A phenylalanine on a helix of the target, a TIR domain-containing protein from Bacteroidota, lay at the centre of the site covered by a 90-residue minibinder.

Target sequence: MGKDLHYSIRPFIENALKHHHVVKEVKSIQIDNFYAYEVIRNGMDSVIVVLSDDYFFGENAIQKKPEILKDGGFFLKARPEGGGIEKSIPAEKLGIGRIGKLLGALNRNDFWNYEPPKKD

Starting binder: SDYYEYIYDYMFEAVFLIDPTPEEAMKIVIYIDEDGKISAELTVGNKARIIIDGNHVKVILNGKEKEFEADSFDEMGQKMKKTLKELENQ

This is the structural model for those sequences.
């Protein structure tokens, strides 16, 4: 299930992460049901980013997040299509959203508190 | 600033709509100047190119092109998707 992402998705995400100015290194992590990355940052804690392949990124998907995220991390809606929840859960140190929100959040050590600017 | 985030989301959606083959090289360049003006380009092999210059956007797909202007990031995203679908249907 989680490893059936469209082949363009991971290269796009990896390119975006590797070119982010605070990112020192991106290490691929393979978990049975998910692709994930350890994102090592300059001057800040590393962030575990896990890719969800759900078409609708809803409460059910969030409940099924892998154990590696139990102490915090970013649960990324990796499919550009569909919809779902993009509200982070600060009590769990859990960032939730699409690629754009992830990139903005990475500028903060407390990435789970980041909210993107409103569209005008 | 955080405005490059929306450009990444829109280019990510664009790549999905363009539906490149595995052999089609993808290149993304985004630059935001001191005044906040966006200059960005997505290239997907010889199949597609999206060029953003401030609020002006050119979309090229399968040798056909259209241009538009957008007054907000939300409008830019909506028009980019609409334009890609229009070009695909020509």
């Amino acid at each position: 299930m989680g490893k059936d992402l469209h082949y363009s998705i991971r290269p796009f995400i990896e390119n975006a992460l590797k070119h982010h100015h605070v990112v020192k290194e991106v290490k691929s992590i393979q978990i049975d049901n998910f692709y994930a990355y350890e994102v090592i940052r300059n001057g800040m804690d590393s962030v575990i980013v896990v890719l969800s392949d759900d078409y609708f990124f809803g409460e059910n998907a969030i409940q099924k997040k892998p154990e590696i995220l139990k102490d915090g991390g970013f649960f990324l809606k990796a499919r550009p299509e569909g919809g779902g929840i993009e509200k982070s859960i600060p009590a769990e140190k859990l960032g939730i959203g699409r690629i754009g929100k992830l990139l903005g959040a990475l500028n903060r050590n407390d990435f789970w508190n980041y909210e993107p600017p409103k569209k005008d | 600033s955080d405005y490059y985030e929306y450009i990444y989301d829109y280019m990510f959606e664009a790549v999905f709509l363009i539906d490149p083959t595995p052999e089609e090289a993808m290149k993304i360049v985004i630059y935001i100047d001191e005044d906040g003006k966006i200059s960005a380009e997505l290239t997907v092999g010889n199949k597609a190119r999206i060029i953003i210059d401030g609020n002006h956007v050119k979309v090229i797909l399968n040798g056909k092109e259209k241009e538009f202007e957008a007054d907000s990031f939300d409008e830019m995203g909506q028009k980019m998707k609409k334009t890609l679908k229009e070009l695909e249907n020509q």

All structures and binding outcomes here came from computation, and none was measured.

That phenylalanine, target F12, was surrounded by Y8, M11, F12 and V15 from the binder's first helix and M26 and I28 from its first strand. Binder D9 and E13 formed salt bridges with target R98, while binder Y6 and D74 met the target's C-terminal tail. Each candidate was made from the best design so far, the incumbent, and compared with it.

The first candidate, M11Q, was predicted to be a strongly affinity-reducing change. In the first helix, the methionine had rested against target F12; with glutamine, the binder could not be placed reliably. A polar amide is probably a poor substitute for a greasy side chain beside an aromatic ring. The starting design remained the incumbent.

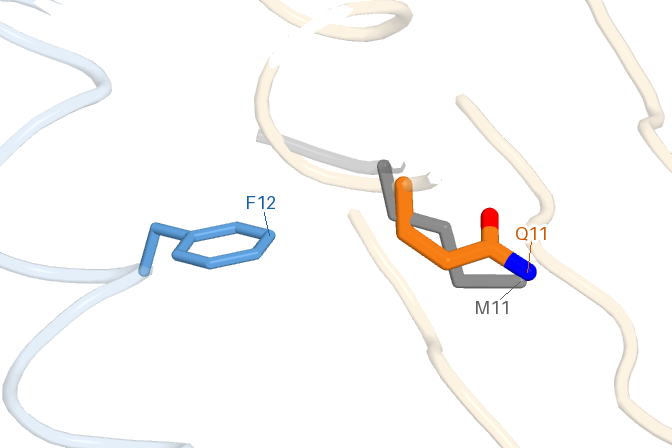
M11Q laid onto the earlier design's pose beside target F12, with the old side chain gray, the new one orange and the target blue. Each close-up shows one of several predicted models, with close polar atoms joined by dashes; the discussion ignores those that don't recur across predictions.

Binding was next computed for binder F12Y, and the result was parity with the incumbent. The tyrosine kept contact with target I9, F12, A78, P80 and I99, lost I13, and added a hydrogen bond to the backbone of A78. That bond may only have repaid the cost of taking a hydroxyl out of water. The mutation was not kept.

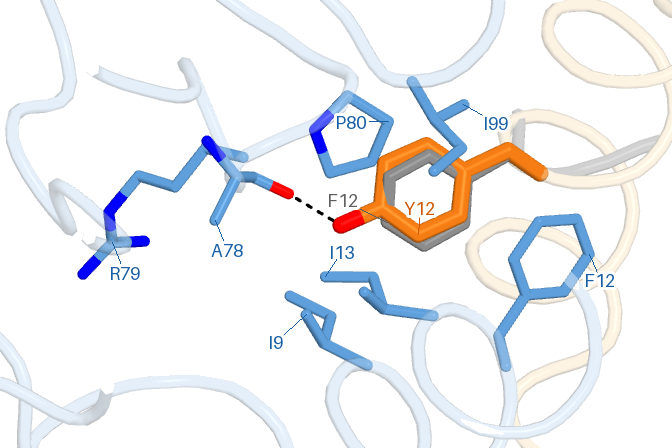
Binder F12Y among target I9, F12, I13, A78, P80 and I99.

When Y3D, Y4F and E13K were applied, predicted binding went down. Binder Y3 had touched target P117, Y4 had hydrogen-bonded to the backbone of target L103, and E13 had paired with target R98. The new binding mode was uncertain. Removing a hydroxyl or putting lysine near arginine could each have hurt, but the effects were not separated, and all three mutations were dropped.

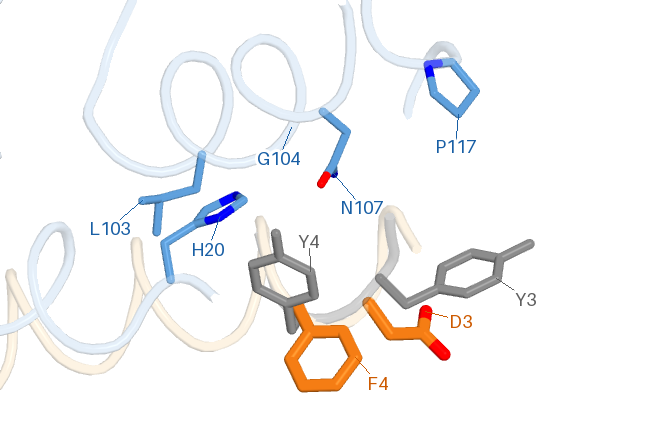
Y4F and Y3D with target L103, G104 and P117.

Y8W was modelled as an affinity-enhancing change and became the incumbent. Like the tyrosine, this first-helix tryptophan lay against target F12, A16 and L103, and it also reached target H19. The larger ring presumably covered the mostly nonpolar patch more fully, outweighing the loss of packing between binder E5 and target Y114.

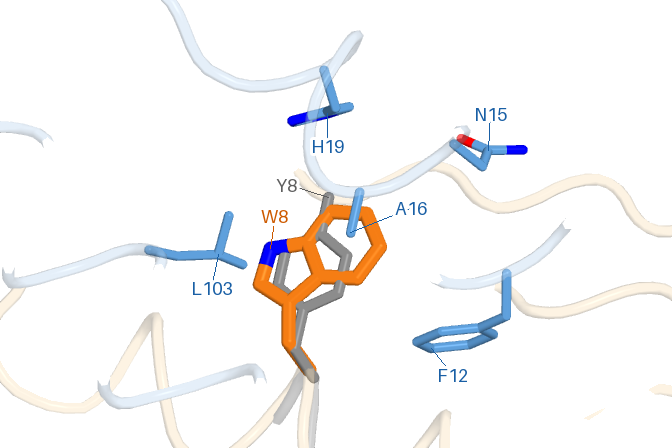
Y8W with target F12, A16, H19 and L103.

For Y6E, T21I and P22F together, the computed result was a large loss relative to the incumbent. Binder Y6 had lain along target P117 and K119 and hydrogen-bonded to the P117 backbone, while binder loop residues T21 and P22 had met target Y7. No dependable complex emerged, so the cause could have been at either end of the site. The set was discarded.

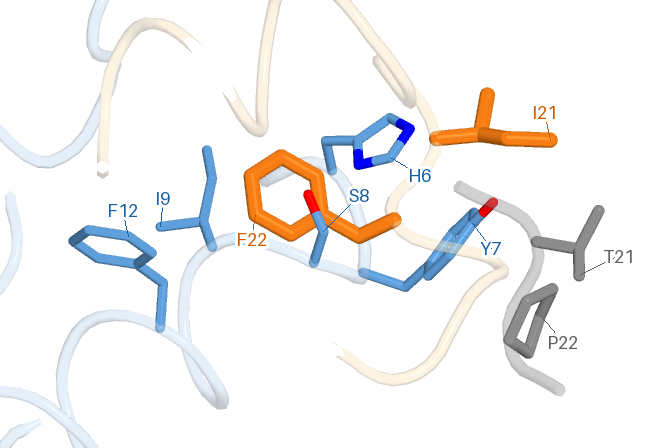
P22F and T21I laid onto the earlier design's pose, near target H6, Y7 and S8.

With F12L and D74S applied to the binder, predicted binding went up, and both were carried forward. Leucine retained target I9, F12 and I99 but gave up I13, A78 and P80. In the second helix, serine exchanged a salt bridge with target K119 for hydrogen bonds to target D120. Binder F16 also gained target H6, and binder E13 lost its salt bridge to target R98. Either an easier fit for leucine or the new bonds to the tail could explain the gain.

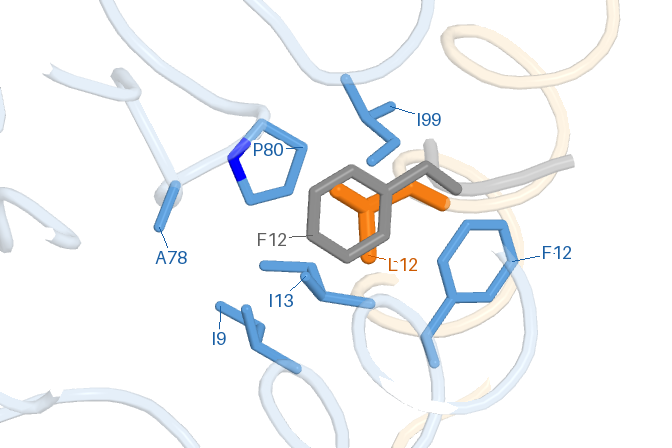
Binder F12L with target I9, F12, I13, A78, P80 and I99.

F73I, in the second helix, was predicted to enhance affinity and joined the incumbent. The backbone hydrogen bond to target D120 persisted, and isoleucine added packing against target K119, plausibly because its branched side chain suited the lysine's hydrocarbon stem. Binder E5 also settled back against target Y114.

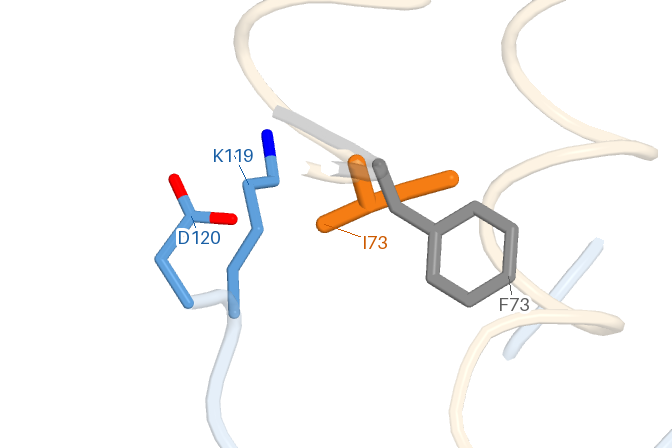
F73I beside target K119 and D120.

Binding was modelled for E5N, F16K and T21S, and it fell far below the incumbent's. Asparagine kept the hydrogen bond to target Y114 but packed against P116 in place of G100 and Y114. Lysine stayed by target H6 and P80 and formed a salt bridge with E81, while binder position 21 still only grazed target Y7. Binder I73 and S74 lost their hydrogen bonds to target D120. The new charge pair evidently did not offset the other changes, and none was retained.

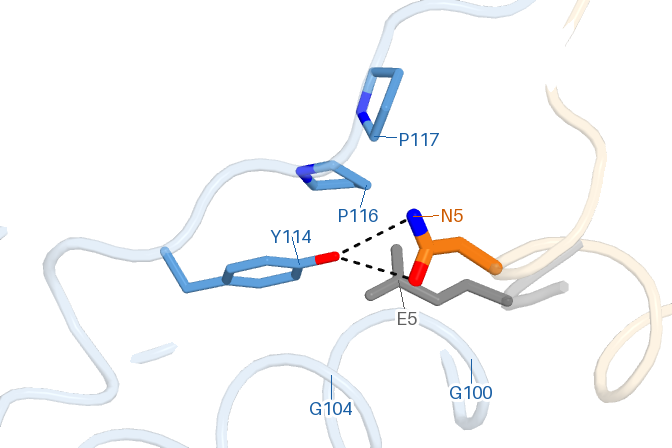
E5N with target G100, Y114 and P116.

When Y6D, D9L and L12F were introduced, expected binding dropped sharply, and the incumbent stood. The candidate had no trustworthy placement. It had replaced the tyrosine on the target's tail and the aspartate that touched target R98 and bonded to the G100 backbone. Phenylalanine at binder position 12 had been accommodated earlier, making the other two mutations the likelier causes.

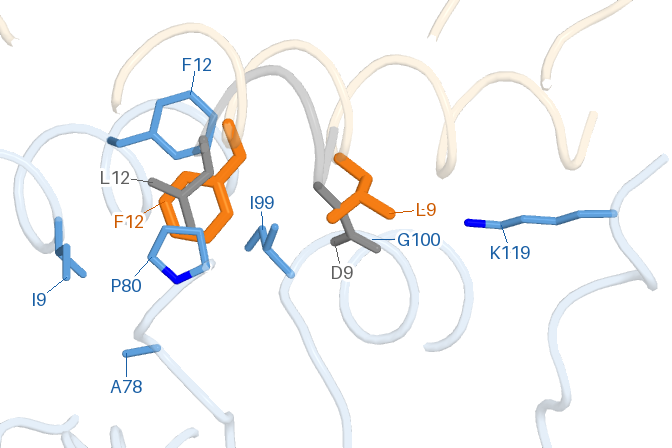
L12F and D9L with target I9, F12, I99 and G100.

Y6Q alone was an affinity-reducing change in the prediction and was rejected. Glutamine still touched target K119 but lost both the packing and the backbone hydrogen bond at target P117. Binder I73 and S74 also loosened their hold on the tail, and binder L12 left target I9. The tyrosine therefore seemed to support contacts beyond its own, perhaps by steadying the tail against its ring.

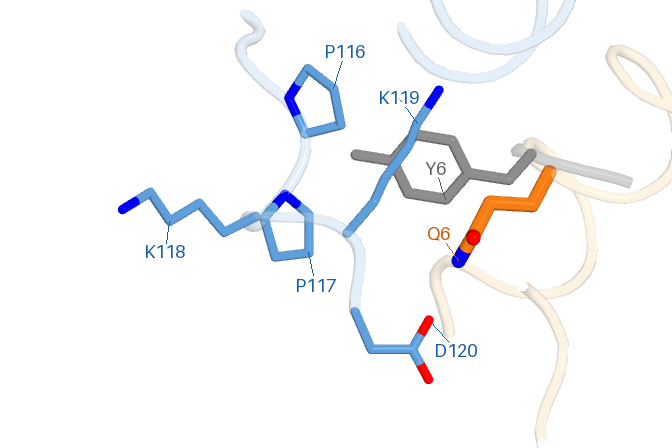
Y6Q beside target P117, K118, K119 and D120.

For Y4R, Y6H and D9E, computed binding showed a loss against the incumbent. Binder position 4 had no lasting contact before or after, and histidine kept none of the tyrosine's hold on the tail. The longer glutamate added packing and a backbone hydrogen bond at target I99, but contacts elsewhere with target P11, P117 and K119 disappeared. This rejected set was consistent with a need for binder Y6, without isolating it.

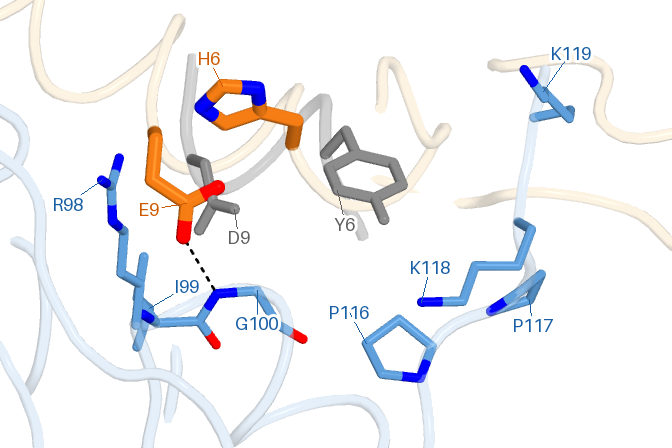
D9E and Y6H with target R98, I99, G100, P117 and K119.

Once F16P, M26I and I28P were applied, predicted binding rose, giving a new incumbent. Binder position 16 kept target H6 and traded P80 and E81 for I9. In the strand, both residues stayed on target F12, with I26 shifting from target P11 to S8 and P28 adding target N15. Binder Y4, E5 and Y6 gained contacts with target L103, P116 and the K119 backbone, respectively. Proline often disrupts helices and strands, but this combination may have seated the binder more closely.

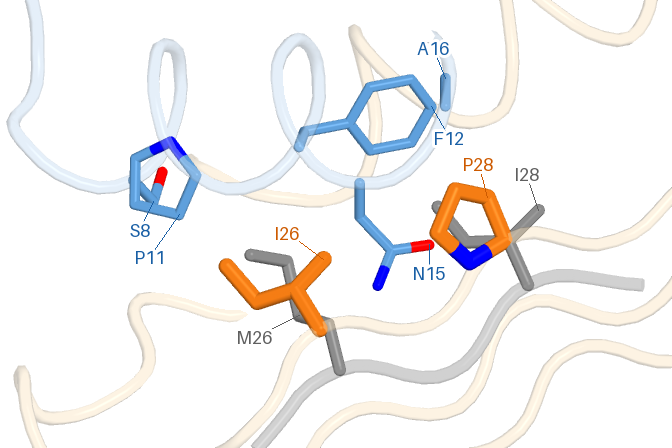
M26I and I28P with target S8, P11, F12 and N15.

The combination of L12A, P22L and S72T was predicted to reduce affinity greatly and was set aside. Alanine reached only target F12, where leucine had also met I9 and I99. In the binder's loops, position 22 stayed on target Y7 and position 72 made fuller contact with target D120. An underfilled hydrophobic pocket is the most plausible explanation, although alanine was not tested alone.

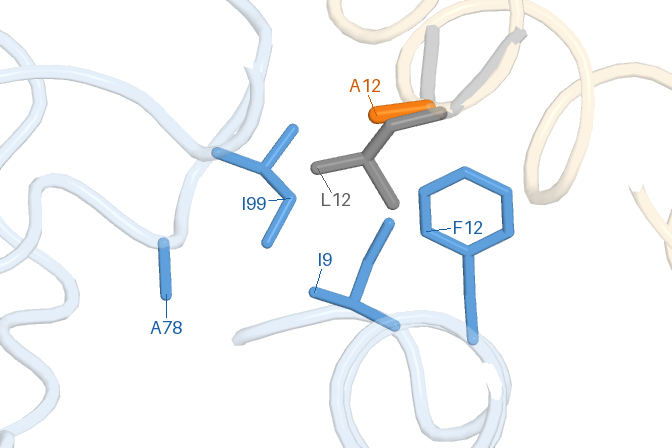
L12A with target I9, F12, A78 and I99.

Binding was computed for the loop mutations D2S, D19E and E24D, and the result was a gain over the incumbent, so all three were kept. Binder position 2 still only brushed target P117, position 19 lost its hydrogen bond to target H6, and position 24 remained without a stable partner. These contacts do not explain the improvement.

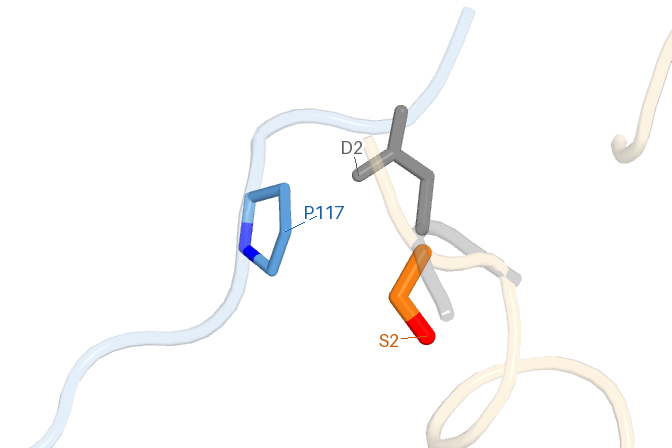
D2S near target P117.

With E13M, P16A and P28T in place, modelled binding declined, and the incumbent was unchanged. Methionine made less contact with target P80 than glutamate had, alanine left target H6 and I9 for P80, and threonine lost target N15 and scarcely reached F12. The contacts that binder Y4, E5 and Y6 had gained when the prolines arrived also vanished, suggesting that one or both prolines helped position the binder.

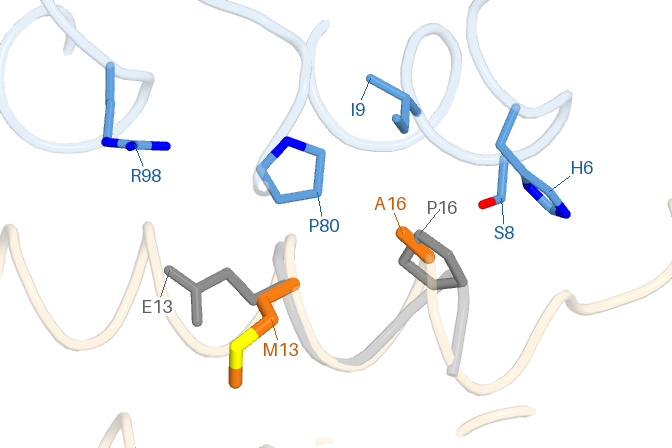
P16A and E13M with target H6, I9, P80 and R98.

M11F was computed to be an affinity-reducing change and was not adopted. Both side chains lay against target F12, and the only contact lost was the packing of binder E5 on target Y114. Taken with M11Q, this suggested that the position needs a side chain that is both nonpolar and flexible.

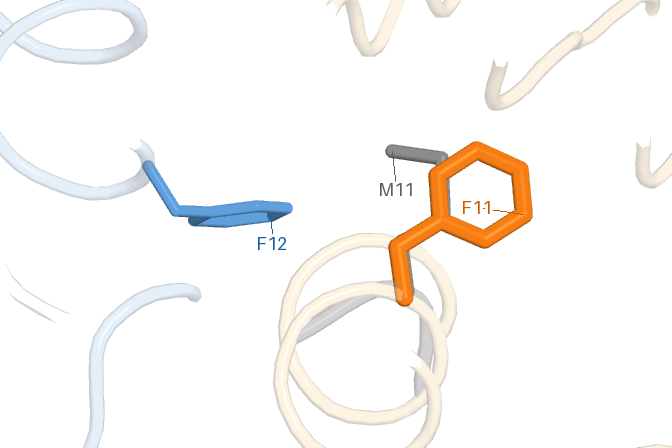
M11F beside target F12.

For W8Y, M11F and A25E, the predicted result was a loss relative to the incumbent, which stayed. Tyrosine held target A16 and L103 but lacked the tryptophan's contacts with F12 and G100. Binder position 11 remained on target F12, and loop position 25 had no regular contact in either form. Binder Y4, E5 and Y6 also shed contacts. The outcome agreed with the single mutations at positions 8 and 11, though their shares here were unknown.

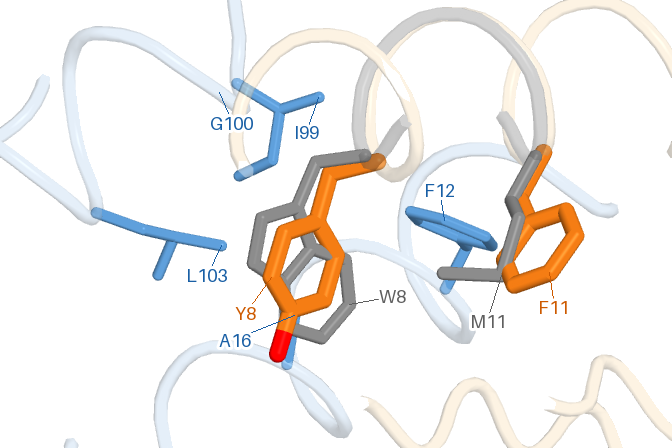
W8Y and M11F with target F12, A16, G100 and L103.

The best design overall carried D2S, Y8W, F12L, F16P, D19E, E24D, M26I, I28P, F73I and D74S. It was predicted to bind far better than the starting design, and its interface was modelled with confidence.

Final binder: SSYYEYIWDYMLEAVPLIEPTPEDAIKPVIYIDEDGKISAELTVGNKARIIIDGNHVKVILNGKEKEFEADSISEMGQKMKKTLKELENQ

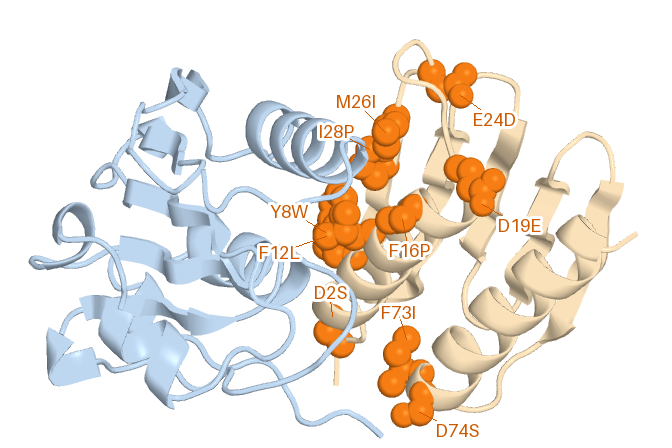
The final complex, with the target pale blue, the binder pale orange and the side chains that differ from the start as orange spheres.

Against this target, the predictions favor a fitted nonpolar surface around target F12. On the binder, that means tryptophan at 8, extending to target A16 and L103, and flexible methionine at 11. Position 12 appears to need enough hydrophobic bulk to reach target I9 and I99, which leucine supplies. Binder V15, P16, I26, P28 and L42 complete the surface, though P16, I26 and P28 were favored only as a group.

The predictions also favor a firm hold on the target's tail, through binder tyrosine at 6, isoleucine at 73 against target K119, and hydrogen bonds from I73 and S74 to target D120. Between these patches, the binder's acidic E5 and D9 hydrogen-bond to target Y114 and the G100 backbone. The clearest substitutions to avoid are glutamine or phenylalanine at binder position 11 and glutamine at 6. With less certainty, because they came in combinations, the predictions also disfavor acids or histidine at 6, alanine at 12, and replacing the prolines at 16 and 28.